# Designing a minibinder for CsgC

The target is the curli assembly protein CsgC from Alcaligenaceae.

Target sequence: MNVDADIQVWLETVAGTQPSVIVPYVQSAGGGPLHYEIQAVREGPQGRAVIRQGSNVTLAAGKPTALSNMAISRNSGETCDIVIFITGKEGSLPESGRSYQFPCPD

Starting binder sequence: MEVEIEYDFANFGKFSEEARAFIEEIMRAYGGADSFTIIVPPDSADLFRRLMQEANEADGPYIPFTLRER

Predicted structure:
Amino acid sequence: MNVDADIQVWLETVAGTQPSVIVPYVQSAGGGPLHYEIQAVREGPQGRAVIRQGSNVTLAAGKPTALSNMAISRNSGETCDIVIFITGKEGSLPESGRSYQFPCPD
Amino acid sequence: MEVEIEYDFANFGKFSEEARAFIEEIMRAYGGADSFTIIVPPDSADLFRRLMQEANEADGPYIPFTLRER
Repeated sequence: MNVDADIQVWLETVAGTQPSVIVPYVQSAGGGPLHYEIQAVREGPQGRAVIRQGSNVTLAAGKPTALSNMAISRNSGETCDIVIFITGKEGSLPESGRSYQFPCPD
Repeated sequence: MEVEIEYDFANFGKFSEEARAFIEEIMRAYGGADSFTIIVPPDSADLFRRLMQEANEADGPYIPFTLRER
């Protein structure tokens, strides 16, 4: 099964948290297993930090699945981006993954 | 969860309180992480290692880190 063909990825921010907490969601009409990695990348005058977490998940067909939460902290003057990498478990194709980029919440 | 911090010493000219605060903030915000890797220029590695170990011993729970030279 090729989960890449119909995958939707989005972020929700948990209201009222400080620092902001994001919850990535993924949905696929066909479902199936996938591997994900969430990276928050902060870059400022002092340097660059990458916070990474990832796991495997099996999607229920046609239903949103929440991925791991991540707390996002940053200083003013920094750039901050979230990148979610998704690869399928079927086929063992390391270069077949997709990435999805989002701005960090304010 | 893994955390990697690349400190660009060339832009600062030296280790500064702002750079220390940046690293300490990240280590505290993500203190439950499985690993912290701090990447520094080679000629500053020994000083940086000593200062970060002192900071880690002085405040709160010990947070292990690995120092890597750029």

All structures and outcomes here are computed predictions about the binding interface, not measurements.

## The first helix and first strand

What happens with Ala21Arg and Arg28Ala in the binder's first helix? Neither original residue has a steady contact with the target. The variant ranks about level with the starting design, which stays in place. The new side chains make no lasting contact either, although binder Ile26 now rests against target Arg42.

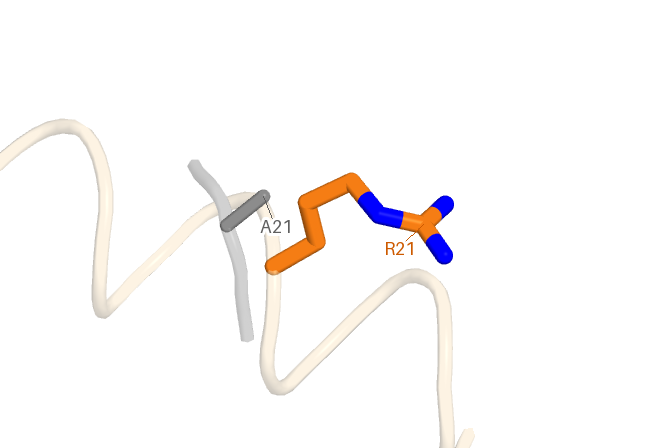
Ala21Arg, with no target residue near enough to draw; close-ups show old side chains in gray, new ones in orange and target residues in blue. Here and below, any dashes link polar atoms that lie close in one sampled model; some don't hold up in repeat predictions, and the text doesn't count them.

How do Val3Ile and Tyr7Leu fare in the first strand? Val3 packs against target Ile51, while Tyr7 only grazes target Gln46. This variant ranks higher and becomes the best design so far. Neither new residue holds a steady contact, so the contacts don't explain the gain.

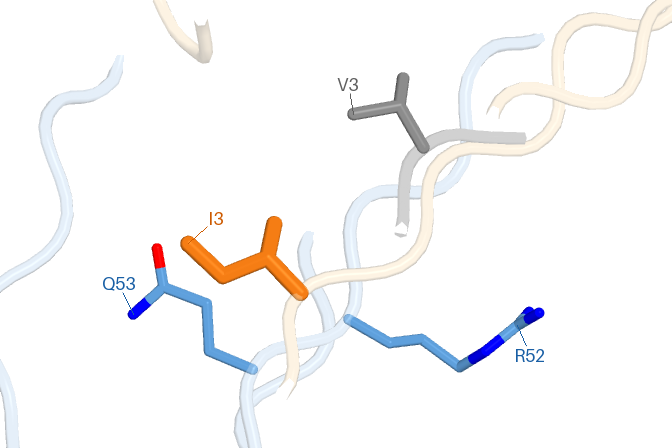
Val3Ile beside target Arg52 and Gln53, with the old binder laid onto the new pose.

What about Asp8Glu with Phe22Ile? Asp8 brushes target Gln46 and Gly47, and Phe22 lightly touches target Arg42, Ala49 and Glu78. The pair ranks lower and is dropped. The binder shifts, with Glu8 making a backbone hydrogen bond to target Arg48 and Ile22 meeting target Ile51. Binder Glu25 loses its salt bridge to target Arg42, and binder Tyr30 loses its hold on target Ile51 and Ala71, losses that may outweigh the gains.

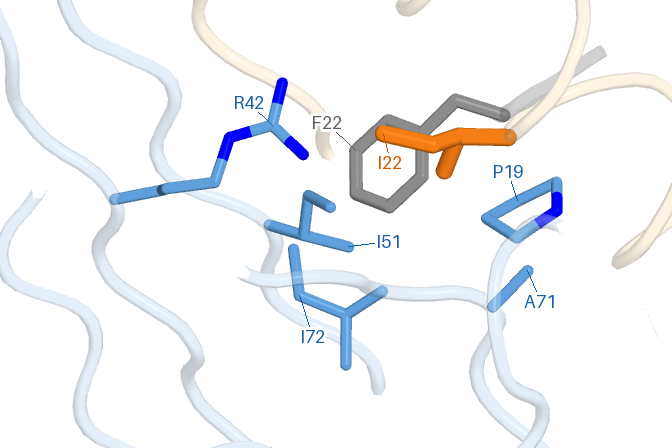
Phe22Ile among target Arg42, Ile51, Ala71 and Ile72, with the old binder laid onto the new pose.

Where do Glu6Pro and Glu18Lys lead? Glu6, in the strand, just reaches target Arg48, and Glu18, in the helix, just reaches target Gln46. The ranking falls far lower, and no reliable pose emerges. Proline lacks the backbone NH used in strand pairing, while lysine reverses a charge near an arginine-rich surface; either could be responsible.

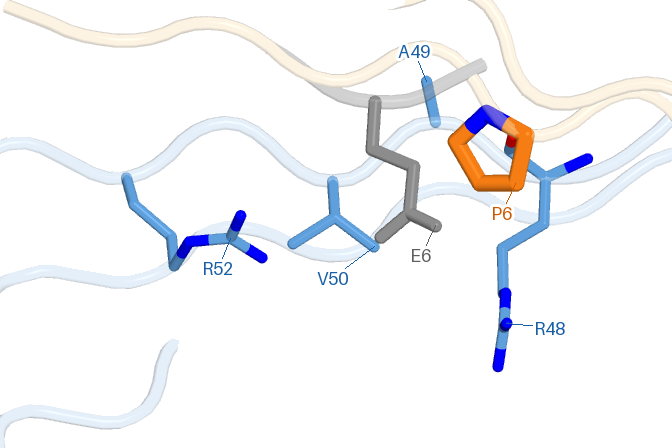
Glu6Pro near target Arg48, Val50 and Arg52, with the variant laid onto the earlier pose.

And Glu6Tyr with Glu25Lys? Glu6 has that light contact with target Arg48, while Glu25 forms a salt bridge with target Arg42 and a hydrogen bond with target Ser73. This variant also ranks far lower and cannot be placed with confidence. Putting a positive charge where Arg42 had an acidic partner is a plausible cause, though the tyrosine may contribute.

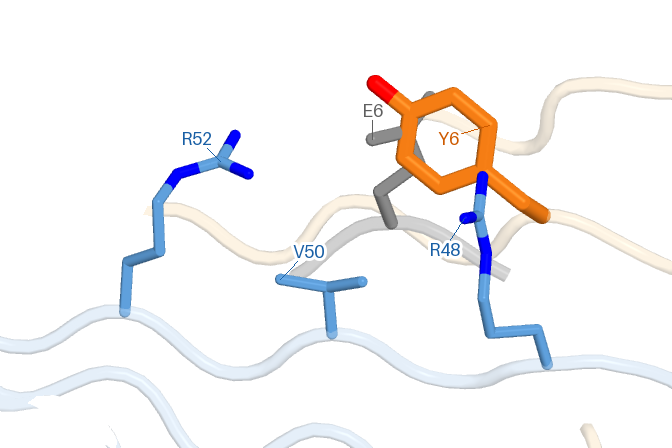
Glu6Tyr near target Arg48, Val50 and Arg52, with the variant laid onto the earlier pose.

## The amino terminus and strand

What comes of Ile3Asp and Gly32Gln? Neither Ile3 in the strand nor Gly32 in a loop touches the target consistently. The variant ranks higher, and both substitutions are carried forward. Asp3 lightly contacts target Arg52 and Gln53, while Gln32 makes no steady contact. Binder Asp8, Phe9 and Phe12 gain packing against target Arg48, Gly47 and Glu43, respectively. An acid may suit the neighborhood of Arg52, but the two substitutions' effects can't be separated.

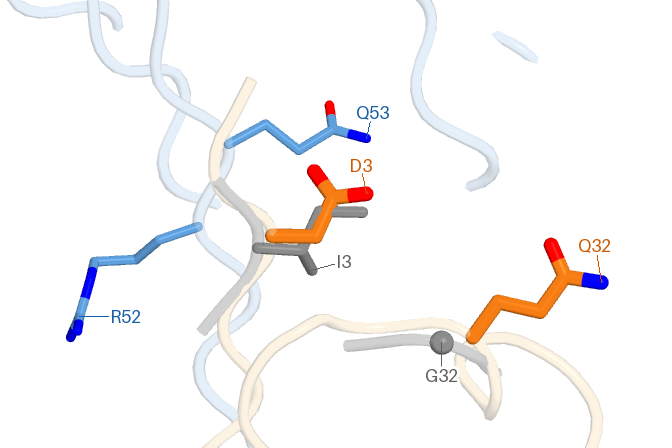
Ile3Asp and Gly32Gln, with target Arg52 and Gln53.

How does Glu2His do alongside Ala21Arg? Glu2 makes a backbone hydrogen bond with target Gly54, and Ala21 has no regular partner. They rank lower than the best design so far. His2 keeps the bond and adds packing on Gly54, and Arg21 remains unengaged, but binder Asp8 stops packing against target Arg48. Both substitutions make the binder less negative, which may suit this basic strand poorly.

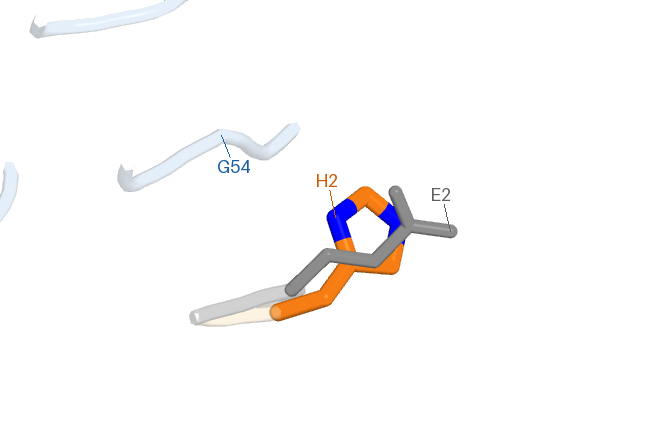
Glu2His beside target Gly54.

What do Met1Arg and Ile5Leu change? Met1 lies against target Gln53, Ser55 and Ser68, and Ile5 against target Ile51. The result is a lower ranking. Arg1 retains the serines but loses Gln53, and Leu5 only skims target Val50 and Ile51. Looser packing is a likely reason, and isoleucine's branching near the backbone generally favors strands more than leucine's shape does.

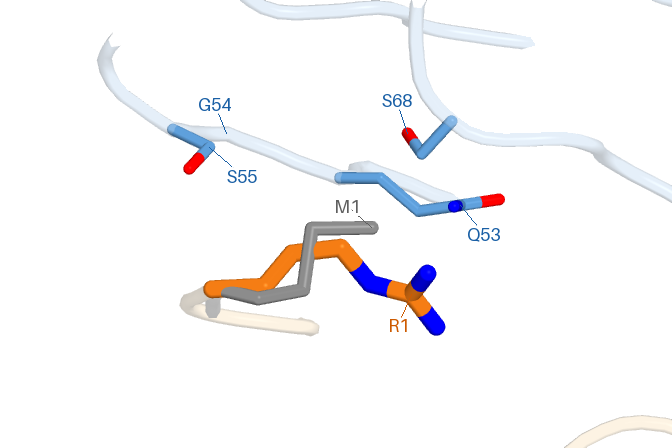
Met1Arg with target Gln53, Gly54, Ser55 and Ser68.

## The helix face and nearby loops

What is the effect of Leu7Val with Phe22Lys? Leu7 packs against target Ala49, and Phe22 now spreads across target Arg42 and the stretch from Gln46 to Ala49. The variant ranks far lower, with no dependable pose. Lysine replaces a broad ring with a positive charge beside arginines, and valine has less reach than leucine, so both could undermine this patch.

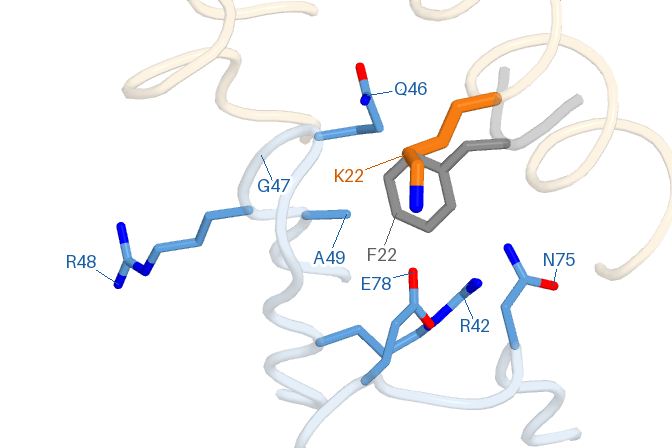
Phe22Lys among target Arg42, Gln46, Gly47, Arg48 and Ala49.

How about Ala19Val and Tyr30Gln? Ala19 grazes target Gln46. Tyr30, in the loop after the helix, packs against target Ile51 and hydrogen bonds to the backbone of target Ala71. Together they rank far lower, leaving the pose uncertain. Glutamine can form hydrogen bonds but probably cannot match tyrosine's reach and flat packing surface; the bulkier valine may also interfere.

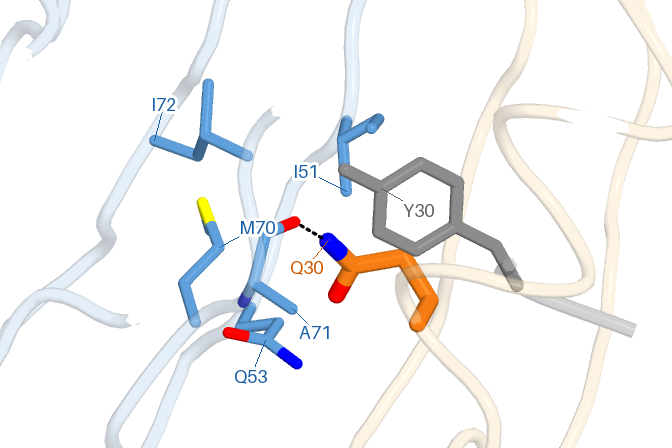
Tyr30Gln near target Ile51, Met70, Ala71 and Ile72.

What follows from Ala10Pro and Glu17Leu? Ala10, in the loop after the strand, and Glu17, in the helix, both lack steady target contacts. This pair ranks higher and gives the new best design so far. Pro10 brushes target Gly47, Leu17 stays unengaged, and binder Phe15 settles against target Pro45 and Gln46. The gain comes despite lost salt bridges from binder Glu4 to target Arg52 and binder Asp8 to target Arg48. Proline may stiffen the loop and help seat Phe15, though its effect isn't isolated.

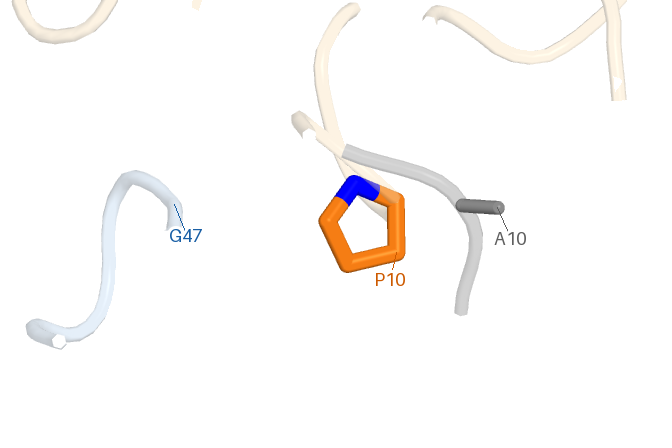
Ala10Pro beside target Gly47.

What does Ala21Arg do when paired with Asp43Ser? Neither Ala21 nor Asp43, in the binder's second helix, engages the target steadily. The ranking is essentially unchanged, so the pair is not kept. The replacements find no lasting partners, which suggests that these positions matter little to the interface.

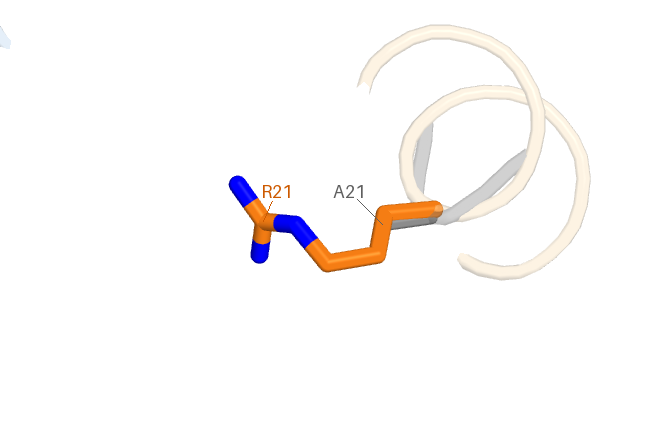
Ala21Arg, with no target residue close enough to show.

Where do Asp3Pro and Tyr30Phe leave the design? Asp3 lightly touches target Arg52 and Gln53, and Tyr30 holds target Ile51 and the Ala71 backbone. They leave it ranked far lower, without a trustworthy pose. Phenylalanine keeps the ring but lacks the hydrogen-bonding hydroxyl. That may matter, but proline could just as well disrupt the strand.

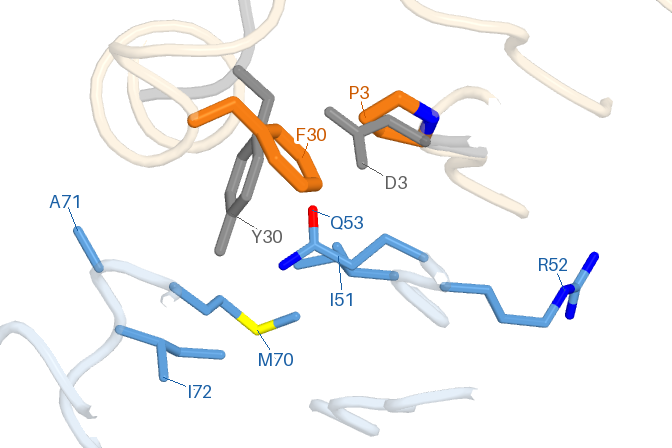
Tyr30Phe and Asp3Pro with target Ile51, Arg52, Gln53 and Ala71.

How do Phe15Lys and Glu25Gln compare? Phe15 covers target Pro45 and Gln46, and Glu25 pairs with the charge of target Arg42. The variant ranks far below the best design so far. Lys15 makes no steady contact, Gln25 hydrogen bonds to target Asn75 instead, and binder Met1 comes off target Ser55. A neutral hydrogen bond apparently cannot make up for losing both ring packing and a salt bridge.

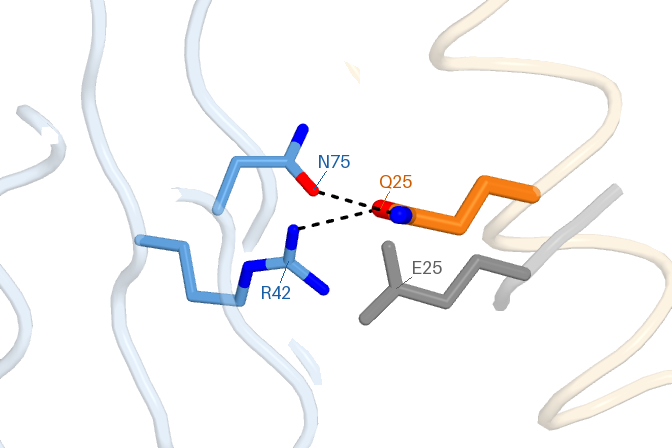
Glu25Gln with target Arg42 and Asn75.

## The strand pairing and its flanks

What happens with Glu6Arg and Phe9Tyr? Glu6 now makes a backbone hydrogen bond with target Val50, and Phe9 lies against target Gly47. The ranking is far lower, and the binder has no clear predicted placement. Arg6 may be repelled by target Arg48 and Arg52, or tyrosine's added hydroxyl may fit poorly at the loop.

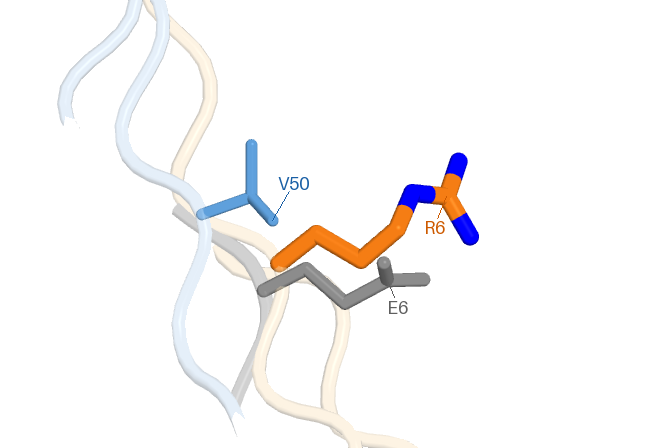
Glu6Arg beside target Val50.

And Glu18Tyr with Tyr30Leu? Glu18 skims target Gln46, while Tyr30 contacts target Ile51 and Ala71. This combination ranks far lower too, again with an unresolved pose. Leucine is hydrophobic but has neither ring nor hydroxyl. Every replacement of Tyr30 fits a need for both, although each comes with a second substitution.

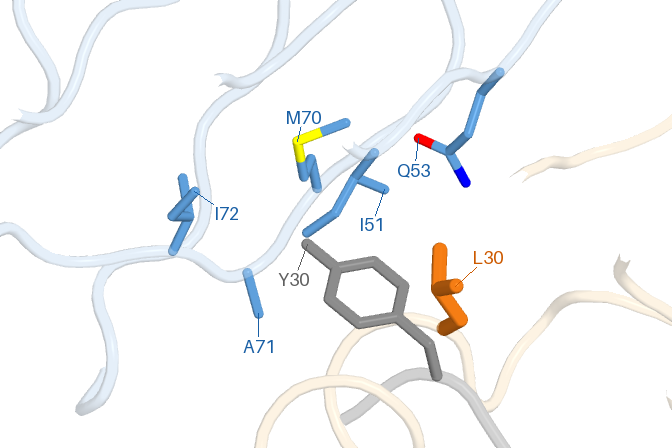
Tyr30Leu near target Ile51, Met70, Ala71 and Ile72.

What results from Asp8Phe and Phe9Leu? Asp8 forms a backbone hydrogen bond with target Arg48, and Phe9 packs against target Gly47. The variant ranks far lower. Phe8 keeps the bond and adds packing on target Arg48 and Val50, but Leu9 only grazes target Gln46 and Gly47. Binder Phe15 loses target Gln46, and binder Phe22 loses target Arg42. Weaker aromatic packing may outweigh the gains, which include a salt bridge from binder Glu6 to target Arg52.

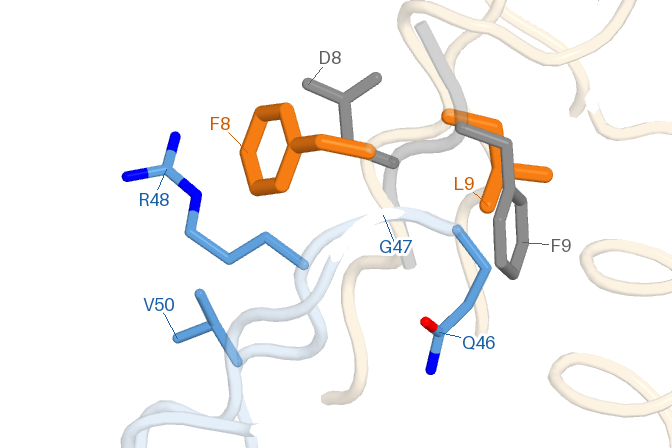
Asp8Phe and Phe9Leu with target Gln46, Gly47, Arg48 and Val50.

How do Glu6Trp and Glu25Gly fare? Glu6 pairs with the backbone of target Val50, and Glu25 makes its salt bridge to target Arg42. Far lower is where this variant ranks. Trp6 preserves the pairing and packs against target Val50 and Arg52, and binder Glu4 regains its salt bridge to Arg52, but Gly25 has no steady contact. Losing the Arg42 bridge may dominate, and glycine also tends to destabilize helices.

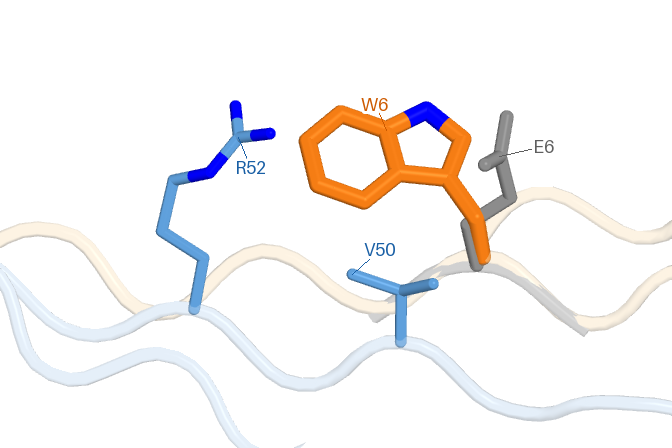
Glu6Trp with target Val50 and Arg52.

## What the target wants

The best design overall carries Val3Asp (by way of isoleucine), Tyr7Leu, Ala10Pro, Glu17Leu and Gly32Gln. It ranks far higher than the start, and its interface is predicted with confidence.

Final binder sequence: MEDEIELDFPNFGKFSLEARAFIEEIMRAYGQADSFTIIVPPDSADLFRRLMQEANEADGPYIPFTLRER

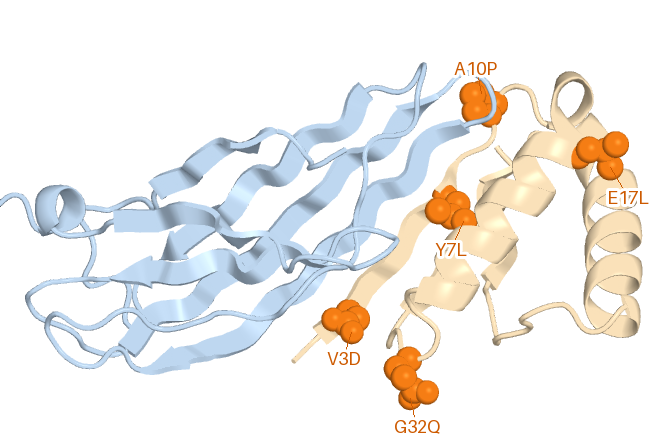
The final complex, with the target pale blue, the binder pale orange and side chains that differ from the start as orange spheres.

The predictions favor a binder that pairs with the target's strand. Binder Glu2, Glu4, Glu6 and Asp8 make backbone hydrogen bonds to target Gly54, Arg52, Val50 and Arg48, respectively, a register two residues along from the starting one. Acidic side chains seem to suit this basic stretch. Between them, hydrophobic Ile5 and Leu7 meet target Ile51 and Ala49, while binder Met1 covers target Ser55 and Ser68.

Around the target's loop, the predictions favor rings: binder Phe9 on target Gly47, Phe15 on target Pro45 and Gln46, and Phe22 on target Arg42, Gln46 and Ala49. They also favor an acid at binder position 25 facing target Arg42, and tyrosine at binder position 30 for target Ile51 and the Ala71 backbone.

Binder positions 21, 28 and 43 appear tolerant. The changes to avoid are proline in the pairing strand, positive charges facing the target's arginines, and loss of those rings or Glu25, even in exchange for new contacts elsewhere. Because substitutions come in pairs throughout, each single-position preference remains an inference.